Scientist: A tyrosine on a helix, with methionines and a short stretch of strand nearby, marks this site on a Staphylococcus 4'-phosphopantetheinyl transferase domain-containing protein. The binder is a nanobody, numbered sequentially rather than by an antibody scheme.

The target is: MILIVNLEKMTTAITKQLAHKQYLFKRNHTKHHYKSNENQHCIGELLVHYGLKTMYQLDPLDWQFKFGAYGKPYIDTPQPVFISLSYSGKYVACAFDQSEIGLDIENLSTIEWQRLKMQFTNEEAQWIDNETQFYMIWTQKEAYAKLTGKGLSEGVATNNVLEPLYFHGQPVAFQTQIKDTLMIQLCQAAPCTQTPMIEVDVATLLK

The starting design is: DVQLVESGGGLVQPGGSLRLSCAASESISSINPMAWYRQGPGEQRELVAVILSDGIASYADSVKGRFTISRDNAKNMVYLLMSNLRPEDTAVYYCNRYGGRPWGQGTQVTVSS

A model of the two together, with the target as the first chain:
């Protein structure tokens, strides 16, 4: 299941409540947190708490955040629950599944996609003829990297998403959704079922 | 199975309404995300609606604005209110916790003039 929050719907009152929560969380978390856009990271942590409570009956004392070698967050729970967090602009999203999963979200904006695609594999660069296709390839590469937990440190030109990719000997599948200007990309081992997406208000997370 | 029992299906004319019910155990319905699925003739089972334990819901695009999922945690009940029914809504409807097994018998909905 994918949970998503749109921060553009925040009010001044909600922003003040969030700032107070951020102060409390900073006192209870490690010094190594996301440095850019503290609101997104605080909302991401709240979104994981909300999802674990509403989907898996896990209260904050039943689990804690841990981080992999490439900075991928994961949770230590008695039952397997896998997460993938993604941030783009005013959006924060988290995917939850009982199998390993990779999520990437990107707000579609005007960029120099014709130049940027030259960092991809030759086949991918040749396939991309417009900005939407650029974001599709980009989000698939990011989602796969998050699934493996290795990131793109092995080079963006290495994994070709136009060919079959594998995770633990299983072929992977991609699910693409577009919500307004947001591209949402999910990667996991095949076969997989259609994954629902739920928008959650920031006010719900602060309750 | 005693854990999940779907009911409320039937034959209805296009534009009609039905309310499906799901009786489930408290250990399933009051604390888990609950979902309605459907399977048409020769089709794969598809997700129709999902509702979180706190009542927040999501719908498939094909039913958005026509169907409403709800839950009564005190009664261990999940409902699907179907309005403005179309022939394409003809299917066996199943209730379960999201991502759960096993499946119940389902309830048949047939939309025909």
């Amino acid at each position: 299941m994918i949970l998503i929050v749109n921060l553009e719907k925040m009010t001044t009152a909600i922003t003040k409540q969030l700032a107070h929560k951020q102060y409390l969380f900073k006192r209870n978390h490690t010094k190594h947190h996301y440095k850019s856009n503290e609101n997104q990271h605080c909302i991401g942590e709240l979104l994981v708490h909300y999802g674990l409570k509403t989907m898996y009956q896990l209260d904050p004392l039943d689990w804690q955040f841990k981080f992999g070698a490439y900075g991928k967050p994961y949770i230590d729970t008695p039952q397997p629950v896998f997460i993938s967090l993604s941030y783009s602009g005013k959006y924060v999203a988290c995917a939850f599944d009982q199998s390993e999963i990779g999520l990437d979200i990107e707000n579609l904006s005007t960029i120099e996609w014709q130049r940027l695609k030259m960092q991809f594999t030759n086949e991918e660069a040749q396939w991309i003829d417009n900005e939407t296709q650029f974001y599709m390839i980009w989000t698939q590469k990011e989602a796969y990297a998050k699934l493996t937990g290795k990131g793109l440190s092995e080079g963006v030109a290495t994994n070709n998403v136009l060919e079959p990719l594998y995770f633990h000997g299983q072929p992977v599948a991609f699910q693409t959704q577009i919500k307004d200007t947001l591209m949402i990309q999910l990667c996991q081992a095949a076969p997989c079922t259609q994954t629902p997406m739920i928008e959650v208000d920031v006010a719900t997370l602060l309750k | 199975d005693v854990q999940l029992v779907e009911s409320g299906g039937g034959l209805v004319q296009p534009g009609g309404s039905l309310r499906l019910s799901c009786a489930a155990s408290e250990s399933i319905s009051s604390i888990n995300p609950m979902a309605w699925y459907r399977q048409g003739p020769g089709e794969q089972r598809e997700l129709v609606a999902v509702i979180l334990s706190d009542g927040i819901a999501s719908y498939a695009d094909s039913v958005k604005g026509r169907f409403t999922i709800s839950r009564d945690n005190a009664k261990n009940m999940v409902y699907l209110l179907m309005s403005n029914l179309r022939p394409e809504d003809t299917a066996v409807y199943y209730c379960n916790r999201y991502g759960g097994r096993p499946w119940g018998q389902g309830t048949q909905v047939t939309v025909s003039s």

How do they meet?

Colleague: All structures and outcomes here are computed, so treat them as plausible estimates rather than measurements. The binder's CDR2 spans the target's helical Tyr50 and the strand at Met197 and Ile198. CDR1 lies by target Met55 and Gln57, while CDR3 reaches target Met1 and Pro196. Each trial alters the template, meaning the best design so far.

Scientist: In CDR1, Asn32 only grazes target Met55. Is the Asn32Gly variant predicted to bind more strongly?

Colleague: Yes, it appears to, and it becomes the template. Gly32 lightly brushes target Thr54, Met55 and Gln57, which explains little. Glycine may let the loop settle more comfortably against the end of the helix.

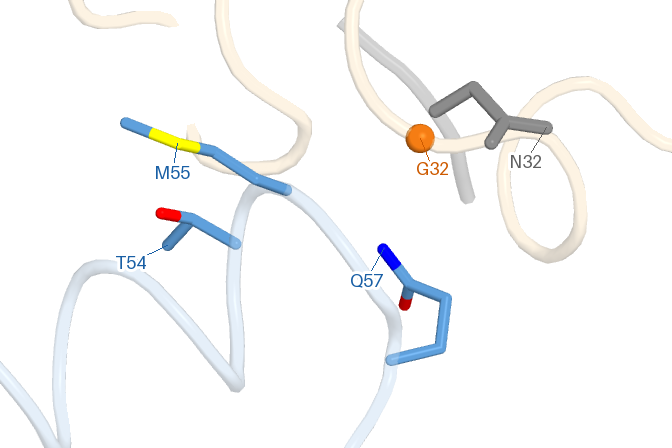
Asn32Gly, with the old side chain in gray, the new residue in orange, and target Thr54, Met55 and Gln57 in blue. Dashes in these pictures mark polar contacts in a single prediction; a bond that most other predictions lack is treated as absent in the text.

Scientist: Asp54 in CDR2 rests against target Tyr50 and hydrogen-bonds to it. Will the target be bound less tightly after Asp54Asn?

Colleague: Yes, far less tightly, by prediction. No reliable pose emerges, so there are no new contacts to read. Asparagine is nearly the same size but neutral, which suggests that the carboxylate matters, perhaps as a stronger acceptor for the tyrosine hydroxyl.

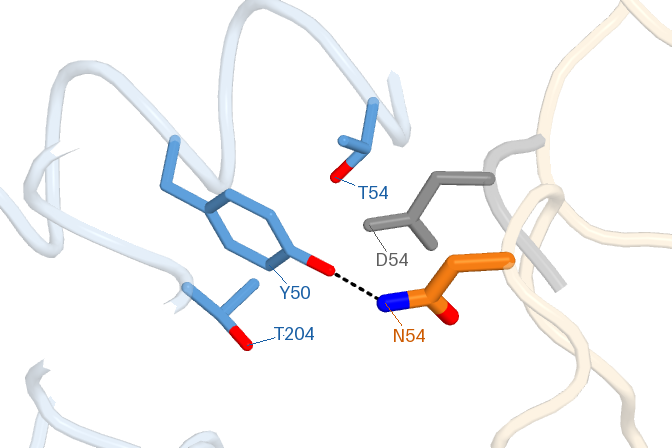
Asp54Asn beside target Tyr50, Thr54 and Thr204.

Scientist: Its CDR2 neighbour Ser53 hydrogen-bonds to the backbone of target Thr54. Briefly, Ser53Gln and binding?

Colleague: No appreciable effect is predicted, so serine stays. Gln53 leans on target Thr54 and hydrogen-bonds to Gln57 instead, plausibly trading one polar contact for another of similar worth.

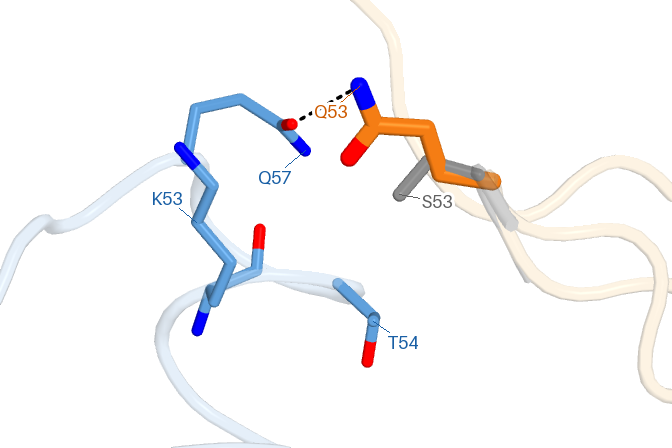
Ser53Gln with target Lys53, Thr54 and Gln57.

Scientist: Leu52 in CDR2 nestles among target Met1, Tyr50, Thr54, Met55 and Ile198. In deciding what to keep, should we expect Leu52Tyr to bind worse than the template?

Colleague: Yes, far worse in the prediction, and the binder cannot be placed with confidence. This largely nonpolar hollow probably has too little room for a ring with a hydroxyl on its tip.

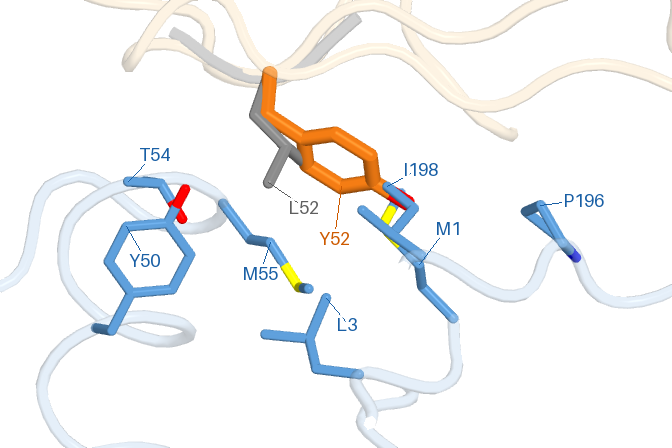
Leu52Tyr laid onto the earlier design's pose, among target Met1, Leu3, Tyr50, Thr54, Met55, Pro196 and Ile198.

Scientist: Ile56 in CDR2 only skims target Tyr50, Ile198 and Glu199. Would Ile56Asn make the binder better?

Colleague: Probably, yes. Predicted binding improves, and the substitution joins the template. Asn56 hydrogen-bonds to target Tyr50 and lies against Ile198, although binder Pro33 loses contact with target Met1. The bond may help, but the gain could equally come from replacing a beta-branched side chain that sits poorly here.

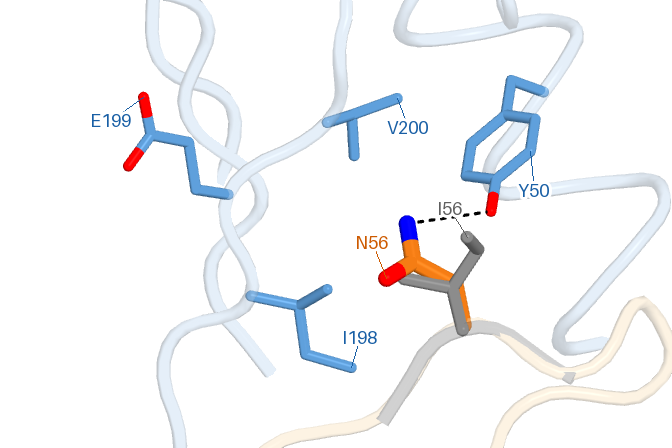
Ile56Asn near target Tyr50, Ile198, Glu199 and Val200.

Scientist: Tyr98 in CDR3 lies against target Met1 and Pro196. Does Tyr98Arg favour or disfavour binding?

Colleague: It strongly disfavours predicted binding. Arg98 keeps target Met1 and hydrogen-bonds to target Tyr56, but leaves Pro196, while binder Leu52 loses Met1. A flexible, charged chain seems a poor replacement for a ring between two nonpolar residues, even with a new hydrogen bond.

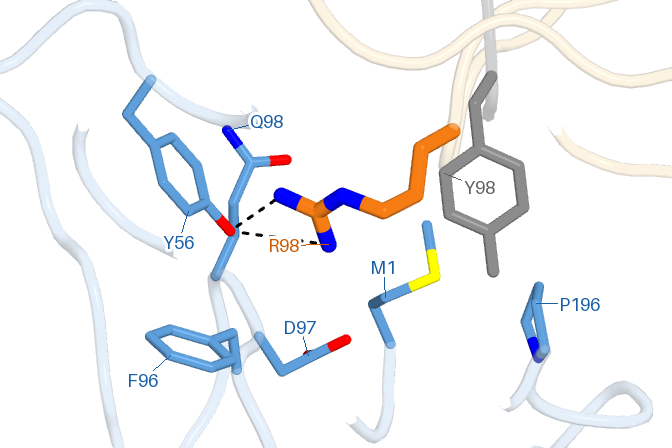
Tyr98Arg with target Met1, Tyr56, Phe96, Asp97, Gln98 and Pro196.

Scientist: Tyr98Asp replaces that same ring with a short acid. Is this variant predicted to bind more strongly?

Colleague: No, it is expected to bind more weakly. Asp98 touches target Pro196 but not Met1. Binder Leu52 also loses Met1, while Pro33 gains it and Val50 gains target Ile198. Those additions apparently cannot make up for the missing ring.

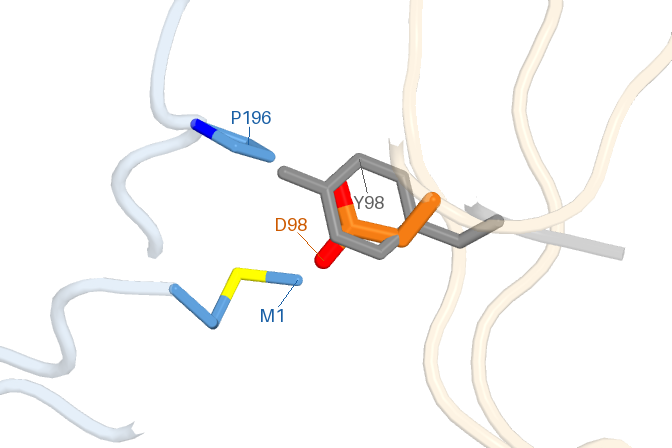
Tyr98Asp beside target Met1 and Pro196.

Scientist: Tyr98Thr puts a small, neutral residue there. Will the target be bound less tightly?

Colleague: Yes, less tightly as modelled, so tyrosine stays. Thr98 reaches only target Pro196, and the surrounding shifts seen with aspartate recur. In addition, the backbone of binder Ser29 bonds to target Gln57, and binder Asn56 loses target Ile198. Since a neutral residue also falls short, reach and shape probably matter beyond charge.

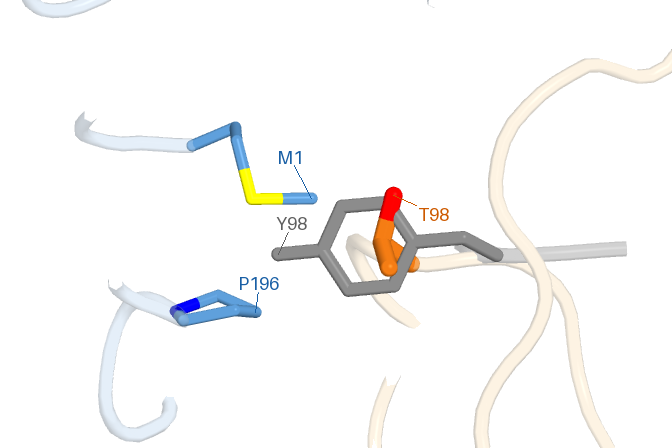
Tyr98Thr beside target Met1 and Pro196.

Scientist: Ala57 in CDR2 makes only glancing contact with target Ile198. In brief, what does Ala57Ser do to binding?

Colleague: Essentially nothing, by prediction, and alanine remains. Ser57 is just as loosely associated with Ile198, so its hydroxyl presumably finds no useful partner on the target.

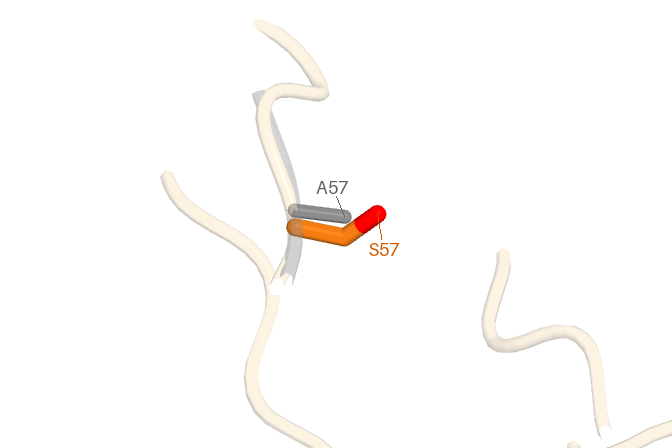
Ala57Ser, with no target residue close enough to be drawn.

Scientist: Ser58 in CDR2 hydrogen-bonds to the backbone of target Met197 and touches Ile198. Should Ser58Tyr bind worse than the template?

Colleague: No, it is predicted to be about the same, and the template keeps serine. Tyr58 gives up the bond but lies across target Pro196 and Ile198. Binder Val50 loses Pro196, and Leu52 loses target Met1. The ring's broad surface may roughly repay these losses.

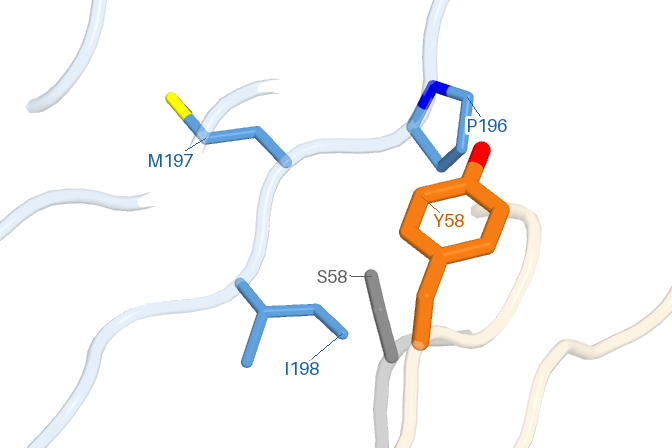
Ser58Tyr along target Pro196, Met197 and Ile198.

Scientist: Return to binder Leu52, surrounded by target Met1, Tyr50, Thr54, Met55 and Ile198. Would Leu52Phe make the binder better?

Colleague: Probably not; predicted binding is far worse, with no trustworthy pose. Phenylalanine lacks tyrosine's hydroxyl yet also fares badly, so the bulk or flat shape of the ring is the likelier problem for both.

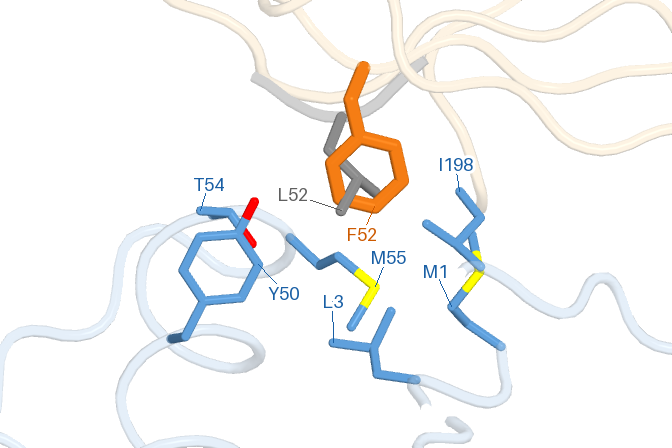
Leu52Phe among target Met1, Leu3, Tyr50, Thr54, Met55 and Ile198.

Scientist: Asp54Asn comes up again, now with Asn56 in the template. Binder Asp54 bonds to target Tyr50 and touches both it and Thr54. Does the substitution favour or disfavour binding here?

Colleague: It heavily disfavours computed binding, and again the placement is uncertain. A second hydrogen-bond partner for Tyr50 apparently does not make the carboxylate dispensable.

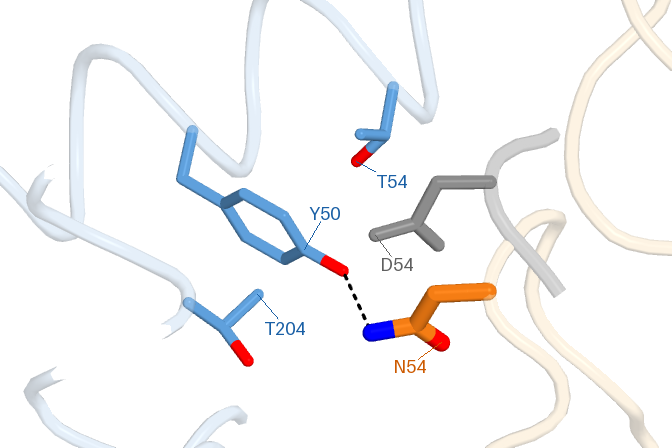
Asp54Asn with target Tyr50, Thr54 and Thr204.

Scientist: Ser58Leu replaces the serine that bonds to target Met197 and touches Ile198. Is that variant predicted to bind more strongly?

Colleague: No, far more weakly in the prediction. Leu58 touches only target Ile198. As with tyrosine, binder Val50 and Leu52 lose contacts, but now binder Asn56 also loses Ile198. The missing hydrogen bond cannot be the whole explanation, since tyrosine lacks it too. Leucine may pay that cost without the compensating contact with target Pro196.

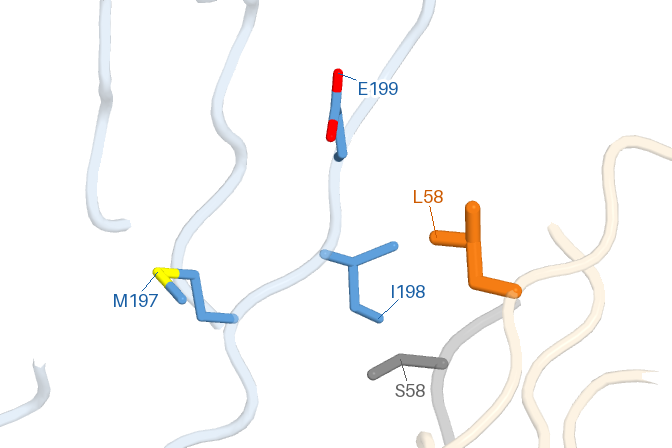
Ser58Leu along target Met197, Ile198 and Glu199.

Scientist: Binder Gly32 just brushes target Thr54, Met55 and Gln57. Will the target be held less tightly after Gly32Ile?

Colleague: Yes, less tightly as modelled. Ile32 grazes only Gln57. Binder Ile31 gains contact with that glutamine, but Asp54 loses target Thr54 and Asn56 loses target Ile198. With glycine ahead of both asparagine and isoleucine, this position probably benefits from small size or backbone freedom.

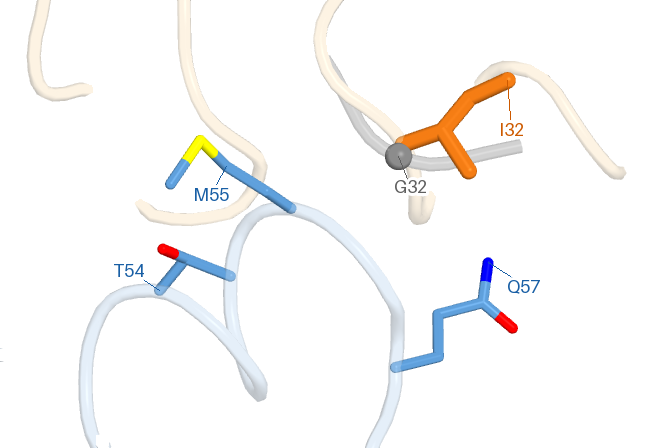
Gly32Ile near target Thr54, Met55 and Gln57.

Scientist: Pro33 in CDR1 rests on target Met55. Briefly, Pro33Ala and binding?

Colleague: It improves predicted binding and enters the template. Ala33 still touches target Met55, and its backbone now hydrogen-bonds to the backbones of Thr54 and Met55. Binder Ser53 gains a backbone-to-backbone bond with Thr54, and Tyr98 bonds to the backbone of target Met1, though Leu52 loses Met1. Proline has no amide hydrogen to donate, so restoring one and freeing the backbone likely lets the loop pair with the helix end.

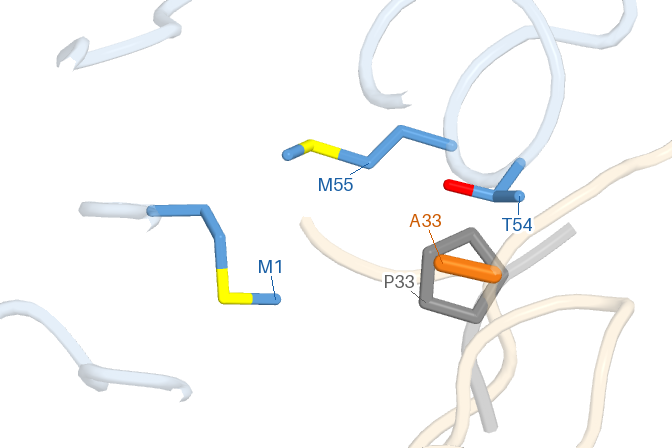
Pro33Ala with target Met1, Thr54 and Met55.

Scientist: Ala33Leu enlarges the residue now bonded to target Thr54 and Met55. Should it bind worse than the template?

Colleague: Yes, it is expected to bind far worse. Leu33 still touches target Met55, which binder Leu52 now contacts too, but the backbone bonds at position 33 vanish. Binder Tyr98 also loses both its bond and its packing with target Met1. Leucine has an amide hydrogen, so its bulk probably keeps the backbone from approaching.

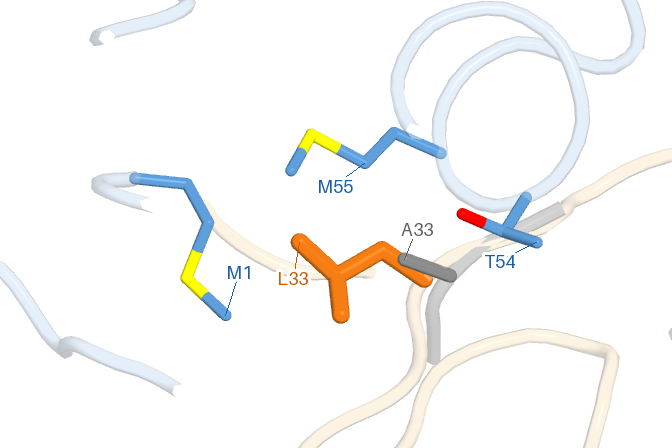
Ala33Leu with target Met1, Thr54 and Met55.

Scientist: Binder Asn56 hydrogen-bonds to target Tyr50 and touches Ile198. Does Asn56Leu favour or disfavour binding?

Colleague: Neither, according to the prediction, so asparagine stays. Leu56 lies against target Ile198 and Val200, and binder Leu52 regains target Met1. Nonpolar contact seems able to replace the hydrogen bond. Leucine and asparagine both branch one carbon farther out than isoleucine, which may be why both fit.

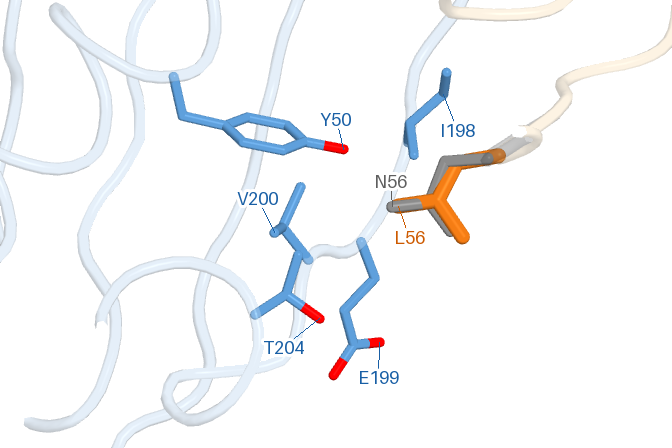
Asn56Leu near target Tyr50, Ile198, Glu199, Val200 and Thr204.

Scientist: Which design comes out best overall?

Colleague: Asn32Gly/Pro33Ala/Ile56Asn, which has a confidently modelled interface and is predicted to bind far better than the start.

Its sequence is: DVQLVESGGGLVQPGGSLRLSCAASESISSIGAMAWYRQGPGEQRELVAVILSDGNASYADSVKGRFTISRDNAKNMVYLLMSNLRPEDTAVYYCNRYGGRPWGQGTQVTVSS

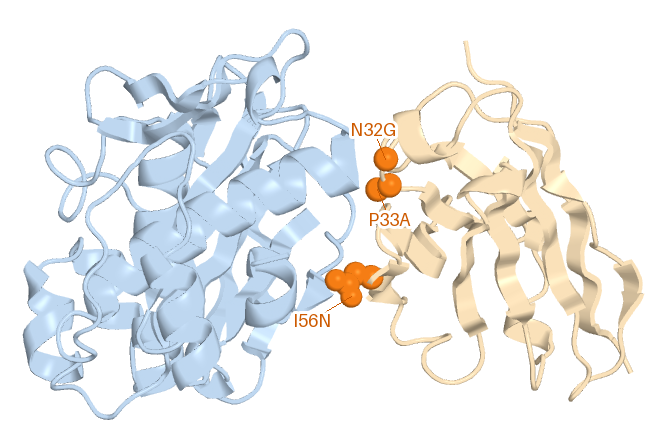
The whole final complex, with the target in pale blue, the binder in pale orange and the side chains that differ from the start as orange spheres.

Scientist: What does this target want from a binder, then?

Colleague: The predictions favour small CDR1 residues, Gly32 and Ala33, with the alanine's backbone bonding to target Thr54 and Met55. In CDR2 they favour aliphatic Leu52 in the hollow and the carboxylate of Asp54 at target Tyr50. In CDR3 they favour the ring of Tyr98 spanning target Met1 and Pro196. Binder Leu47 and Val50 also cover Pro196, though no trial tests them.

There is more latitude at the binder's other positions: 56 accepts asparagine or leucine, 58 serine or tyrosine, 53 serine or glutamine, and 57 alanine or serine. The predictions argue against bulk at 32 or 33, proline at 33, aromatic rings at 52, the neutral amide at 54, isoleucine at 56, leucine at 58, and short or charged replacements at 98.